The target is a phosphopantetheine-binding protein from an unclassified Nocardia, or possibly one domain of it: MTATTTKVASYITSSFARDLVGTELPGDADLHAMGIVNSLGLVRLVSWVGQEFDIPVAELDFTPDQFHTVDRIVEFIRIHTDRRP

The starting binder is a nanobody, numbered sequentially along its chain: QVQLQESGGGSVQAGGSLKLSCAASGRVGIIEIMGWFRQAPGQDREFVATIDYYGSAYYADSVKGRFTISRDNAKNTGYLQMNSLKPEDTAVYYCAALRPSPGNPGLLKFYWGQGTQVTVSS

A model of the two together, with the target as the first chain:
Amino acid sequence: MTATTTKVASYITSSFARDLVGTELPGDADLHAMGIVNSLGLVRLVSWVGQEFDIPVAELDFTPDQFHTVDRIVEFIRIHTDRRP
Amino acid sequence: QVQLQESGGGSVQAGGSLKLSCAASGRVGIIEIMGWFRQAPGQDREFVATIDYYGSAYYADSVKGRFTISRDNAKNTGYLQMNSLKPEDTAVYYCAALRPSPGNPGLLKFYWGQGTQVTVSS
Repeated sequence: MTATTTKVASYITSSFARDLVGTELPGDADLHAMGIVNSLGLVRLVSWVGQEFDIPVAELDFTPDQFHTVDRIVEFIRIHTDRRP
Repeated sequence: QVQLQESGGGSVQAGGSLKLSCAASGRVGIIEIMGWFRQAPGQDREFVATIDYYGSAYYADSVKGRFTISRDNAKNTGYLQMNSLKPEDTAVYYCAALRPSPGNPGLLKFYWGQGTQVTVSS
């Protein structure tokens, strides 16, 4: 598990699913289908990703699917941080 | 495309109240989610509240019971009523919005406002 994967999973459990803190959230678990991140939470999640990984999210178009799993979020981060600051 | 402009910031003593507004202009369409974030000097931007088109709201624990988010869909305007203000509420407050991207159905676009200063003195 990468440092990025761990950071994303930890943020999601602590922010949206406190009852899962301390358990492993599978990278392919559908956060929307599980009710962990709904549309109200998506704004918070996208904002955090932009700030934490220095991604200009307001300059990007994206699909909701890109934020449905930890693995998809990590891939979004990888694509938009292909260059170290 | 869409511009968000905050207003209603200012200085107030602890225990006071302020109401922030966020007006959306341009090719607005339907804004699915509106929200508020804040950033104090030297700190990361902090989530405050979000509200969906139907009035369902979600708040950070630090503001529950003191802040109320609302929106007027006809005016494409969001509001944040801030009561029982504390010095730790001092920050630049940013409006945010999430909506379908114009011209690209199925895509979403995230928008930020420019910020409005709120200062709460003891």

The site has two main parts. A target helix presents hydrophobic Leu40, Val43 and Val46 beside polar Arg44 and Ser47, and is met largely by the binder's CDR1, CDR2 and framework. Nearby, the target's Ala58 to Pro64 includes a loop carrying Asp61 and Phe62, met by CDR3.

Every structure and outcome here comes from a prediction model, not from an assay. Each candidate is made from, and compared with, the best design so far, which we call the baseline.

Q: The binder's Tyr58, in CDR2, packs against target Leu40 and Arg44 and hydrogen-bonds to that arginine. Its Leu98, in CDR3, rests on target Val43 and Phe62. Do Tyr58Pro and Leu98Gly undermine the baseline's predicted binding?

A: Yes, severely, and the model cannot place the binder with confidence. Proline lacks tyrosine's aromatic ring and hydroxyl, and glycine has no side chain to pack. Either loss could be responsible.

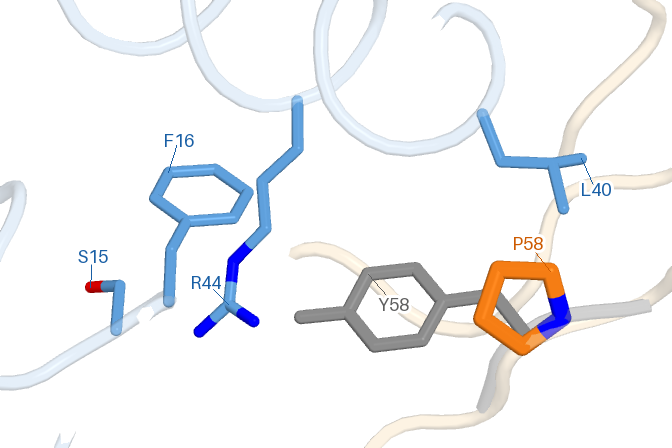
Tyr58Pro laid onto the baseline's pose near target Ser15, Phe16, Leu40 and Arg44, with the old side chain gray, the new one orange and target residues blue. Each close-up shows one of several predicted models, with close polar atoms joined by dashes; only those that persist from model to model count as bonds in the text.

Q: The binder's Ser56, in CDR2, only grazes target Leu40. Briefly, what does Ser56Gly do to predicted binding?

A: It impairs it. Glycine grazes Leu40 too, so the contacts offer no explanation. Its extra backbone freedom may loosen CDR2.

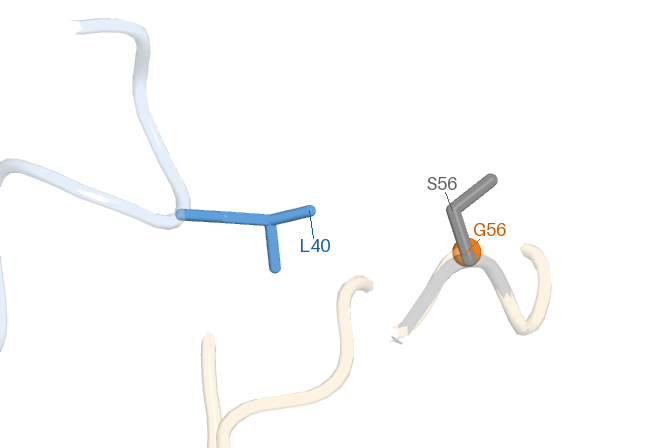
Ser56Gly beside target Leu40.

Q: Like Ser56, the binder's Ile51 sits in CDR2 at the fringe of target Leu40. Suppose we keep only gains in predicted binding. Does Ile51Leu with Ser56Gly qualify?

A: It doesn't; predicted binding goes down, and the pose becomes uncertain. Ser56Gly was already unfavorable alone, and moving the side-chain branch at position 51 does not rescue it.

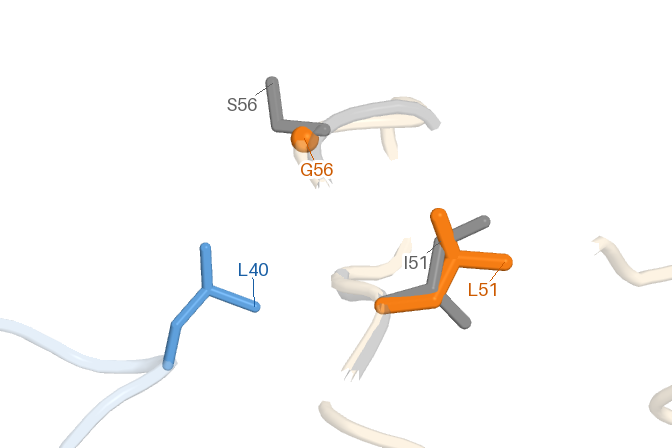
Ile51Leu and Ser56Gly near target Leu40.

Q: Now Ile51Phe, at that same fringe, comes with Leu98Thr, where the binder's leucine covers target Val43 and Phe62. Does the pair weaken what the baseline achieves?

A: Yes, the predicted loss is large, with no reliable docking. Threonine is shorter and more polar than leucine, probably a poor match for that hydrophobic patch, though phenylalanine could also crowd CDR2.

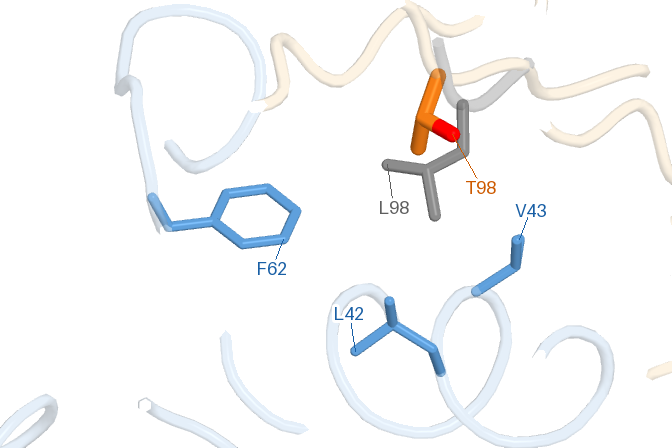
Leu98Thr near target Leu42, Val43 and Phe62.

Q: The binder's Thr50, in CDR2, hydrogen-bonds to the backbone of target Leu40 and packs on Val43, while its Ser56 brushes Leu40. In short, how do Thr50Met and Ser56Tyr affect binding?

A: They are predicted to impair it greatly, and no dependable pose emerges. Methionine has no hydroxyl for that bond, and both replacements are larger, so crowding against the helix is plausible. We cannot separate their effects.

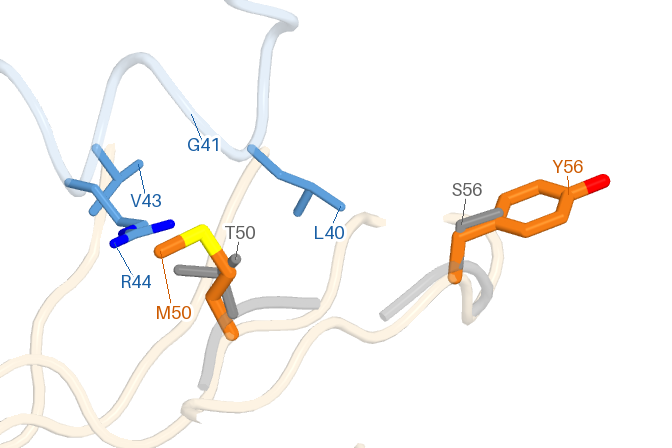
Thr50Met and Ser56Tyr with target Leu40, Gly41, Val43 and Arg44.

Q: The binder's Ser101, in CDR3, hydrogen-bonds to target Asp61, and its Ile51 hardly reaches target Leu40. Does Ile51Asn with Ser101Asp earn a place by raising predicted binding?

A: It doesn't; predicted binding is about flat, so the baseline stays. Asn51 remains marginal, and Asp101 trades the hydrogen bond for a like charge near target Asp61. The binder's Thr50 loses its bond to target Leu40 but packs against it, while the binder's Phe110 gains contact with target Phe62. The added packing may offset the poorer polar contacts.

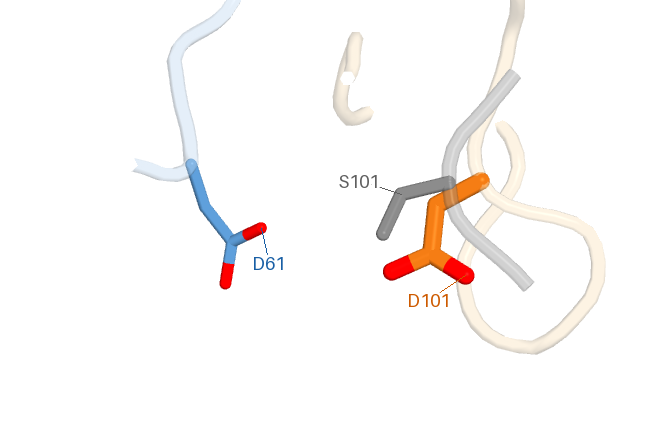
Ser101Asp beside target Asp61.

Q: The binder's Leu108, in CDR3, makes a backbone-to-backbone hydrogen bond with target Phe62 and packs on Phe62 and Pro64. Does Leu108Asp undercut the baseline?

A: Yes, predicted binding falls sharply, and the model finds no trustworthy arrangement. Aspartate could in principle keep the backbone bond, so the likely trouble is a charge pressed against a hydrophobic surface.

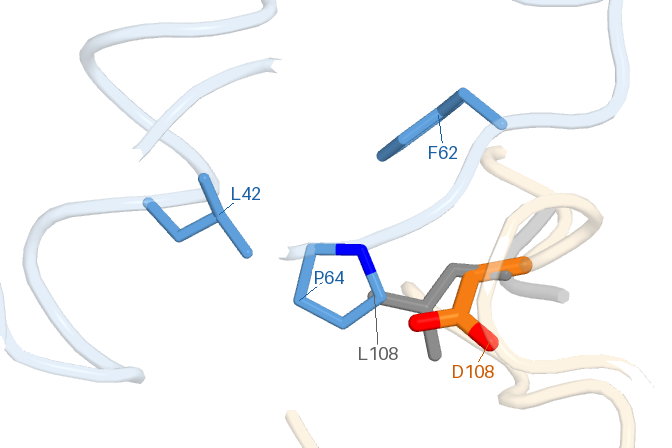
Leu108Asp laid onto the baseline's pose near target Leu42, Phe62 and Pro64.

Q: Take the same leucine, with its backbone bond and its packing on target Phe62 and Pro64. Leu108Pro and predicted binding?

A: Impaired, and heavily, again without a credible pose. Proline is nonpolar, but it lacks leucine's reach, restricts the backbone and has no amide hydrogen to donate. Both replacements suggest that this position needs hydrophobic bulk on a backbone free to pair with the target.

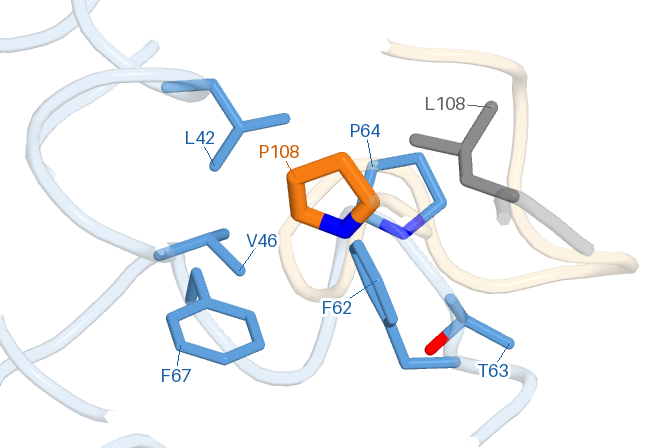
Leu108Pro laid onto the baseline's pose near target Leu42, Val46, Phe62, Thr63, Pro64 and Phe67.

Q: The binder's Asp52, in CDR2, lies against target Leu40, and its Leu98 against target Val43 and Phe62. If only predicted gains count, do Asp52Glu and Leu98Phe make the cut?

A: They don't; predicted binding drops a long way, and the placement is unreliable. Each mutation keeps the general chemistry but adds size, which may overfill a close fit at either position.

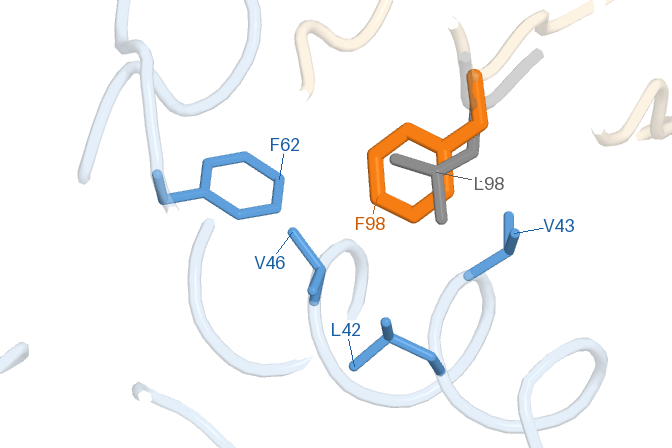
Leu98Phe near target Leu42, Val43, Val46 and Phe62.

Q: The binder's Lys109, in CDR3, hydrogen-bonds to the backbone of target Ala58. Does Lys109Phe erode the baseline's predicted binding?

A: Yes, it does. The ring packs along target Ala58, Glu59, Leu60 and Asp61, but lysine's hydrogen bond disappears, as does the one from binder Ser101 to target Asp61. This acidic stretch probably values a positive, hydrogen-bonding partner above broader packing.

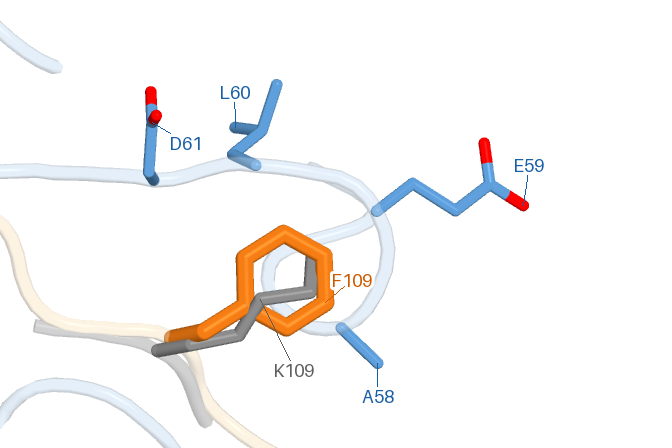
Lys109Phe along target Ala58, Glu59, Leu60 and Asp61.

Q: In CDR3, Leu98 contacts target Val43 and Phe62, and Ser101 bonds to target Asp61. Briefly, what do we expect from Leu98Gly with Ser101Thr?

A: Much weaker predicted binding, with no settled pose. Threonine retains a hydroxyl, so the gap left by glycine is the stronger suspect. Every candidate altering Leu98 has fared much worse, although each carried a second mutation.

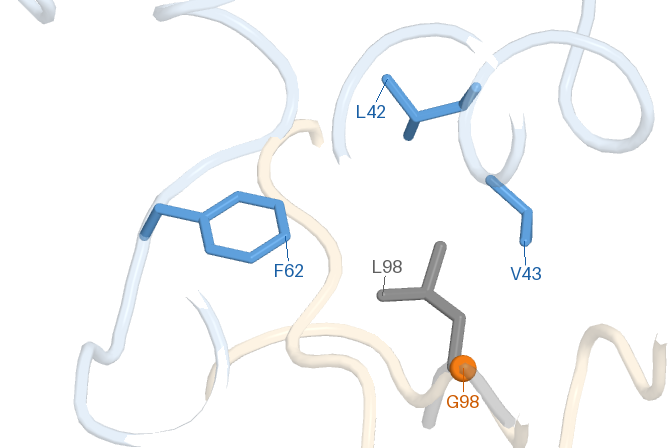
Leu98Gly laid onto the baseline's pose near target Leu42, Val43 and Phe62.

Q: The binder's Ala57, in CDR2, makes only glancing contact with target Leu40. Does Ala57Thr clear the bar of better predicted binding?

A: It does; predicted binding goes up, and this candidate becomes the baseline. Threonine's contact with Leu40 is just as faint, so the contacts do not account for the gain. Its branched side chain might steady the backbone next to the binder's Tyr58.

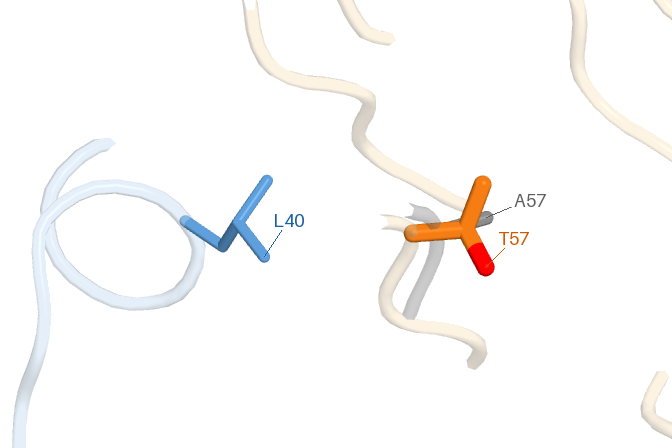
Ala57Thr beside target Leu40.

Q: In this baseline, CDR3's Gly106 skims target Thr63 and Pro64, and its Phe110 packs on target Val43 and Val46. Do Gly106Leu and Phe110Trp undermine predicted binding?

A: Yes, by a wide margin, leaving the pose in doubt. Tryptophan may be too large for the space beside the valines, or the loop may need glycine's flexibility to turn.

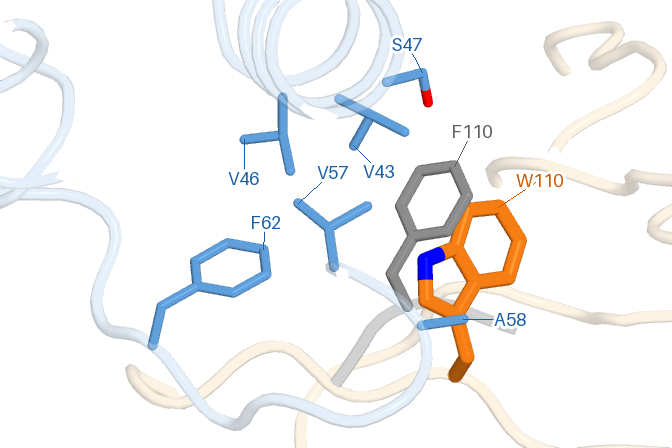
Phe110Trp near target Val43, Val46, Ser47, Val57, Ala58 and Phe62.

Q: The binder's Lys109 bonds to the backbone of target Ala58, and its Phe110 sits on target Val43 and Val46. Put simply, how do Lys109Arg and Phe110Leu affect predicted binding?

A: They improve it, and both join Thr57 in the new baseline. Arg109 gives up the Ala58 bond, packs on target Glu59 and forms a salt bridge with target Asp61. Leu110 only lightly touches target Val43, Val46, Val57, Ala58 and Phe62, while binder Thr50 gains packing on target Leu40. The salt bridge is an attractive explanation, but the smaller residue at 110 might also let CDR3 settle, and neither mutation is tested alone.

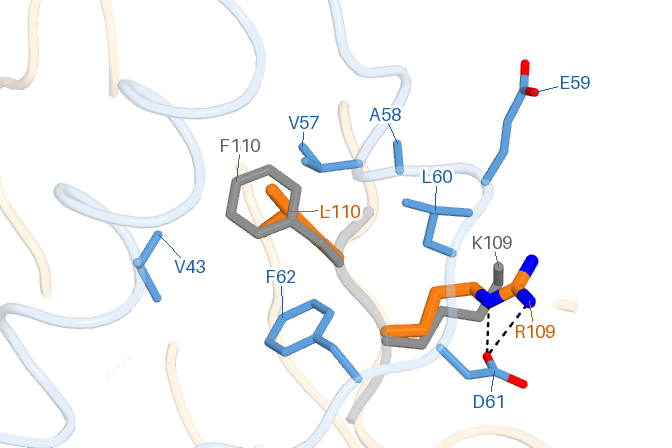
Lys109Arg and Phe110Leu with target Val43, Val57, Ala58, Glu59, Leu60, Asp61 and Phe62.

Q: The binder's Asp52 still packs against target Leu40. Keeping only predicted improvements, do we keep Asp52Tyr?

A: We don't; predicted binding falls steeply, and the model loses confidence in the pose. An aromatic ring might seem a good partner for leucine, but there may be no room for it. That would also fit the earlier candidate containing Asp52Glu.

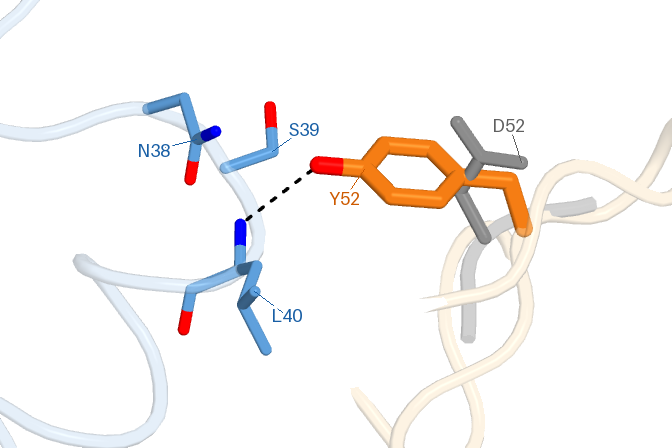
Asp52Tyr near target Asn38, Ser39 and Leu40.

Q: The binder's Ile33, in CDR1, packs on target Ser39, Leu40 and Val43. Does Ile33Met detract from the baseline?

A: Yes, predicted binding is weaker. Methionine reaches the same residues, but binder Thr50 no longer packs on target Leu40. Branched, less flexible isoleucine probably holds this cluster together better.

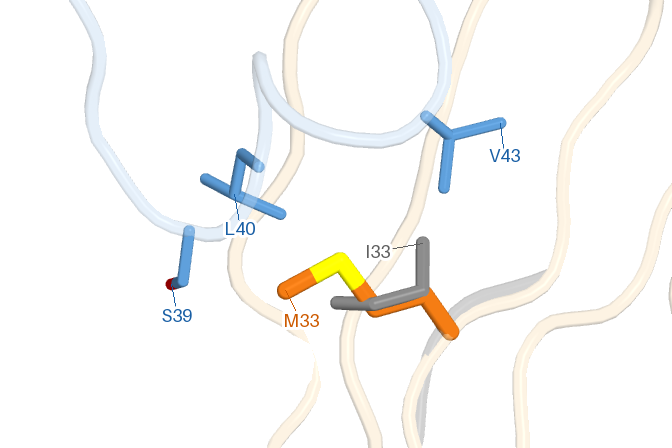
Ile33Met against target Ser39, Leu40 and Val43.

Q: The binder's Leu108 pairs with the backbone of target Phe62 and packs on Phe62 and Pro64, while its Leu110 lightly touches target Val43, Val46 and their surroundings. Briefly, Leu108Ile with Leu110Met and predicted binding?

A: The pair impairs it. Ile108 keeps leucine's contacts and Met110 packs on both valines, yet binder Ile33 loses its packing on target Leu40, and binder Leu98 on target Phe62. One or both mutations may shift the binder enough to loosen those contacts.

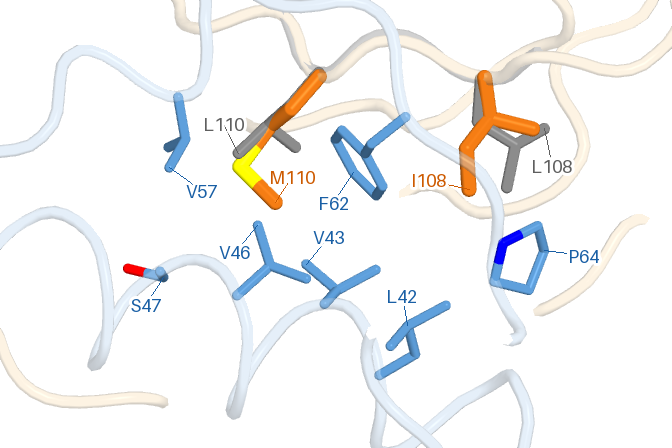
Leu108Ile and Leu110Met with target Leu42, Val43, Val46, Ser47, Val57, Phe62 and Pro64.

The best design overall carries Ala57Thr, Lys109Arg and Phe110Leu, and is predicted, with a confident interface, to bind far better than the start: QVQLQESGGGSVQAGGSLKLSCAASGRVGIIEIMGWFRQAPGQDREFVATIDYYGSTYYADSVKGRFTISRDNAKNTGYLQMNSLKPEDTAVYYCAALRPSPGNPGLLRLYWGQGTQVTVSS

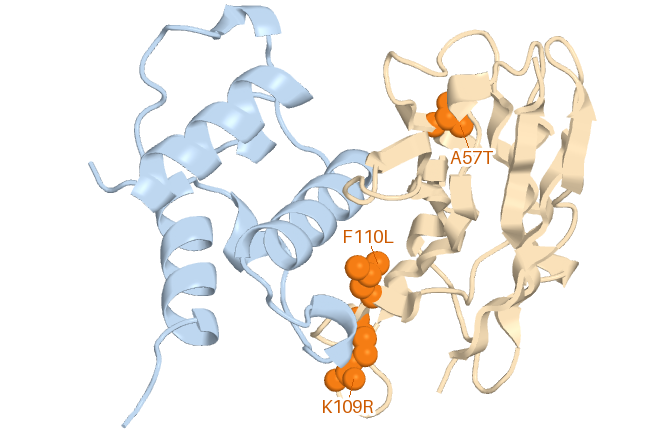
The whole final complex, with the target pale blue, the binder pale orange and side chains that differ from the start as orange spheres.

What, then, does this target want? Along its helix, the predictions favor closely fitting binder side chains: branched Ile33, compact Thr50 and Asp52, and Tyr58, which packs on target Phe16, Leu40, Gly41 and Arg44 and bonds to the arginine. Beside them, they favor serine over glycine at 56 and threonine over alanine at 57. The binder's framework contributes too, though it is never varied: Phe37, Phe47 and Trp112 pack on the helix, and its own Asp61 forms a salt bridge with target Arg18.

Around the target's loop, the predictions favor hydrophobic leucines at binder positions 98 and 108 to cover target Phe62, with the backbone bond from 108 intact. They also favor positive Arg109, facing target Glu59 and Asp61, together with the modestly sized Leu110.

They disfavor charge or proline at 108, an aromatic ring at 52 or 109 and, on the evidence of paired mutations, shrinking or enlarging Leu98. Extra packing at one position is no guarantee of a predicted gain when neighboring contacts are lost.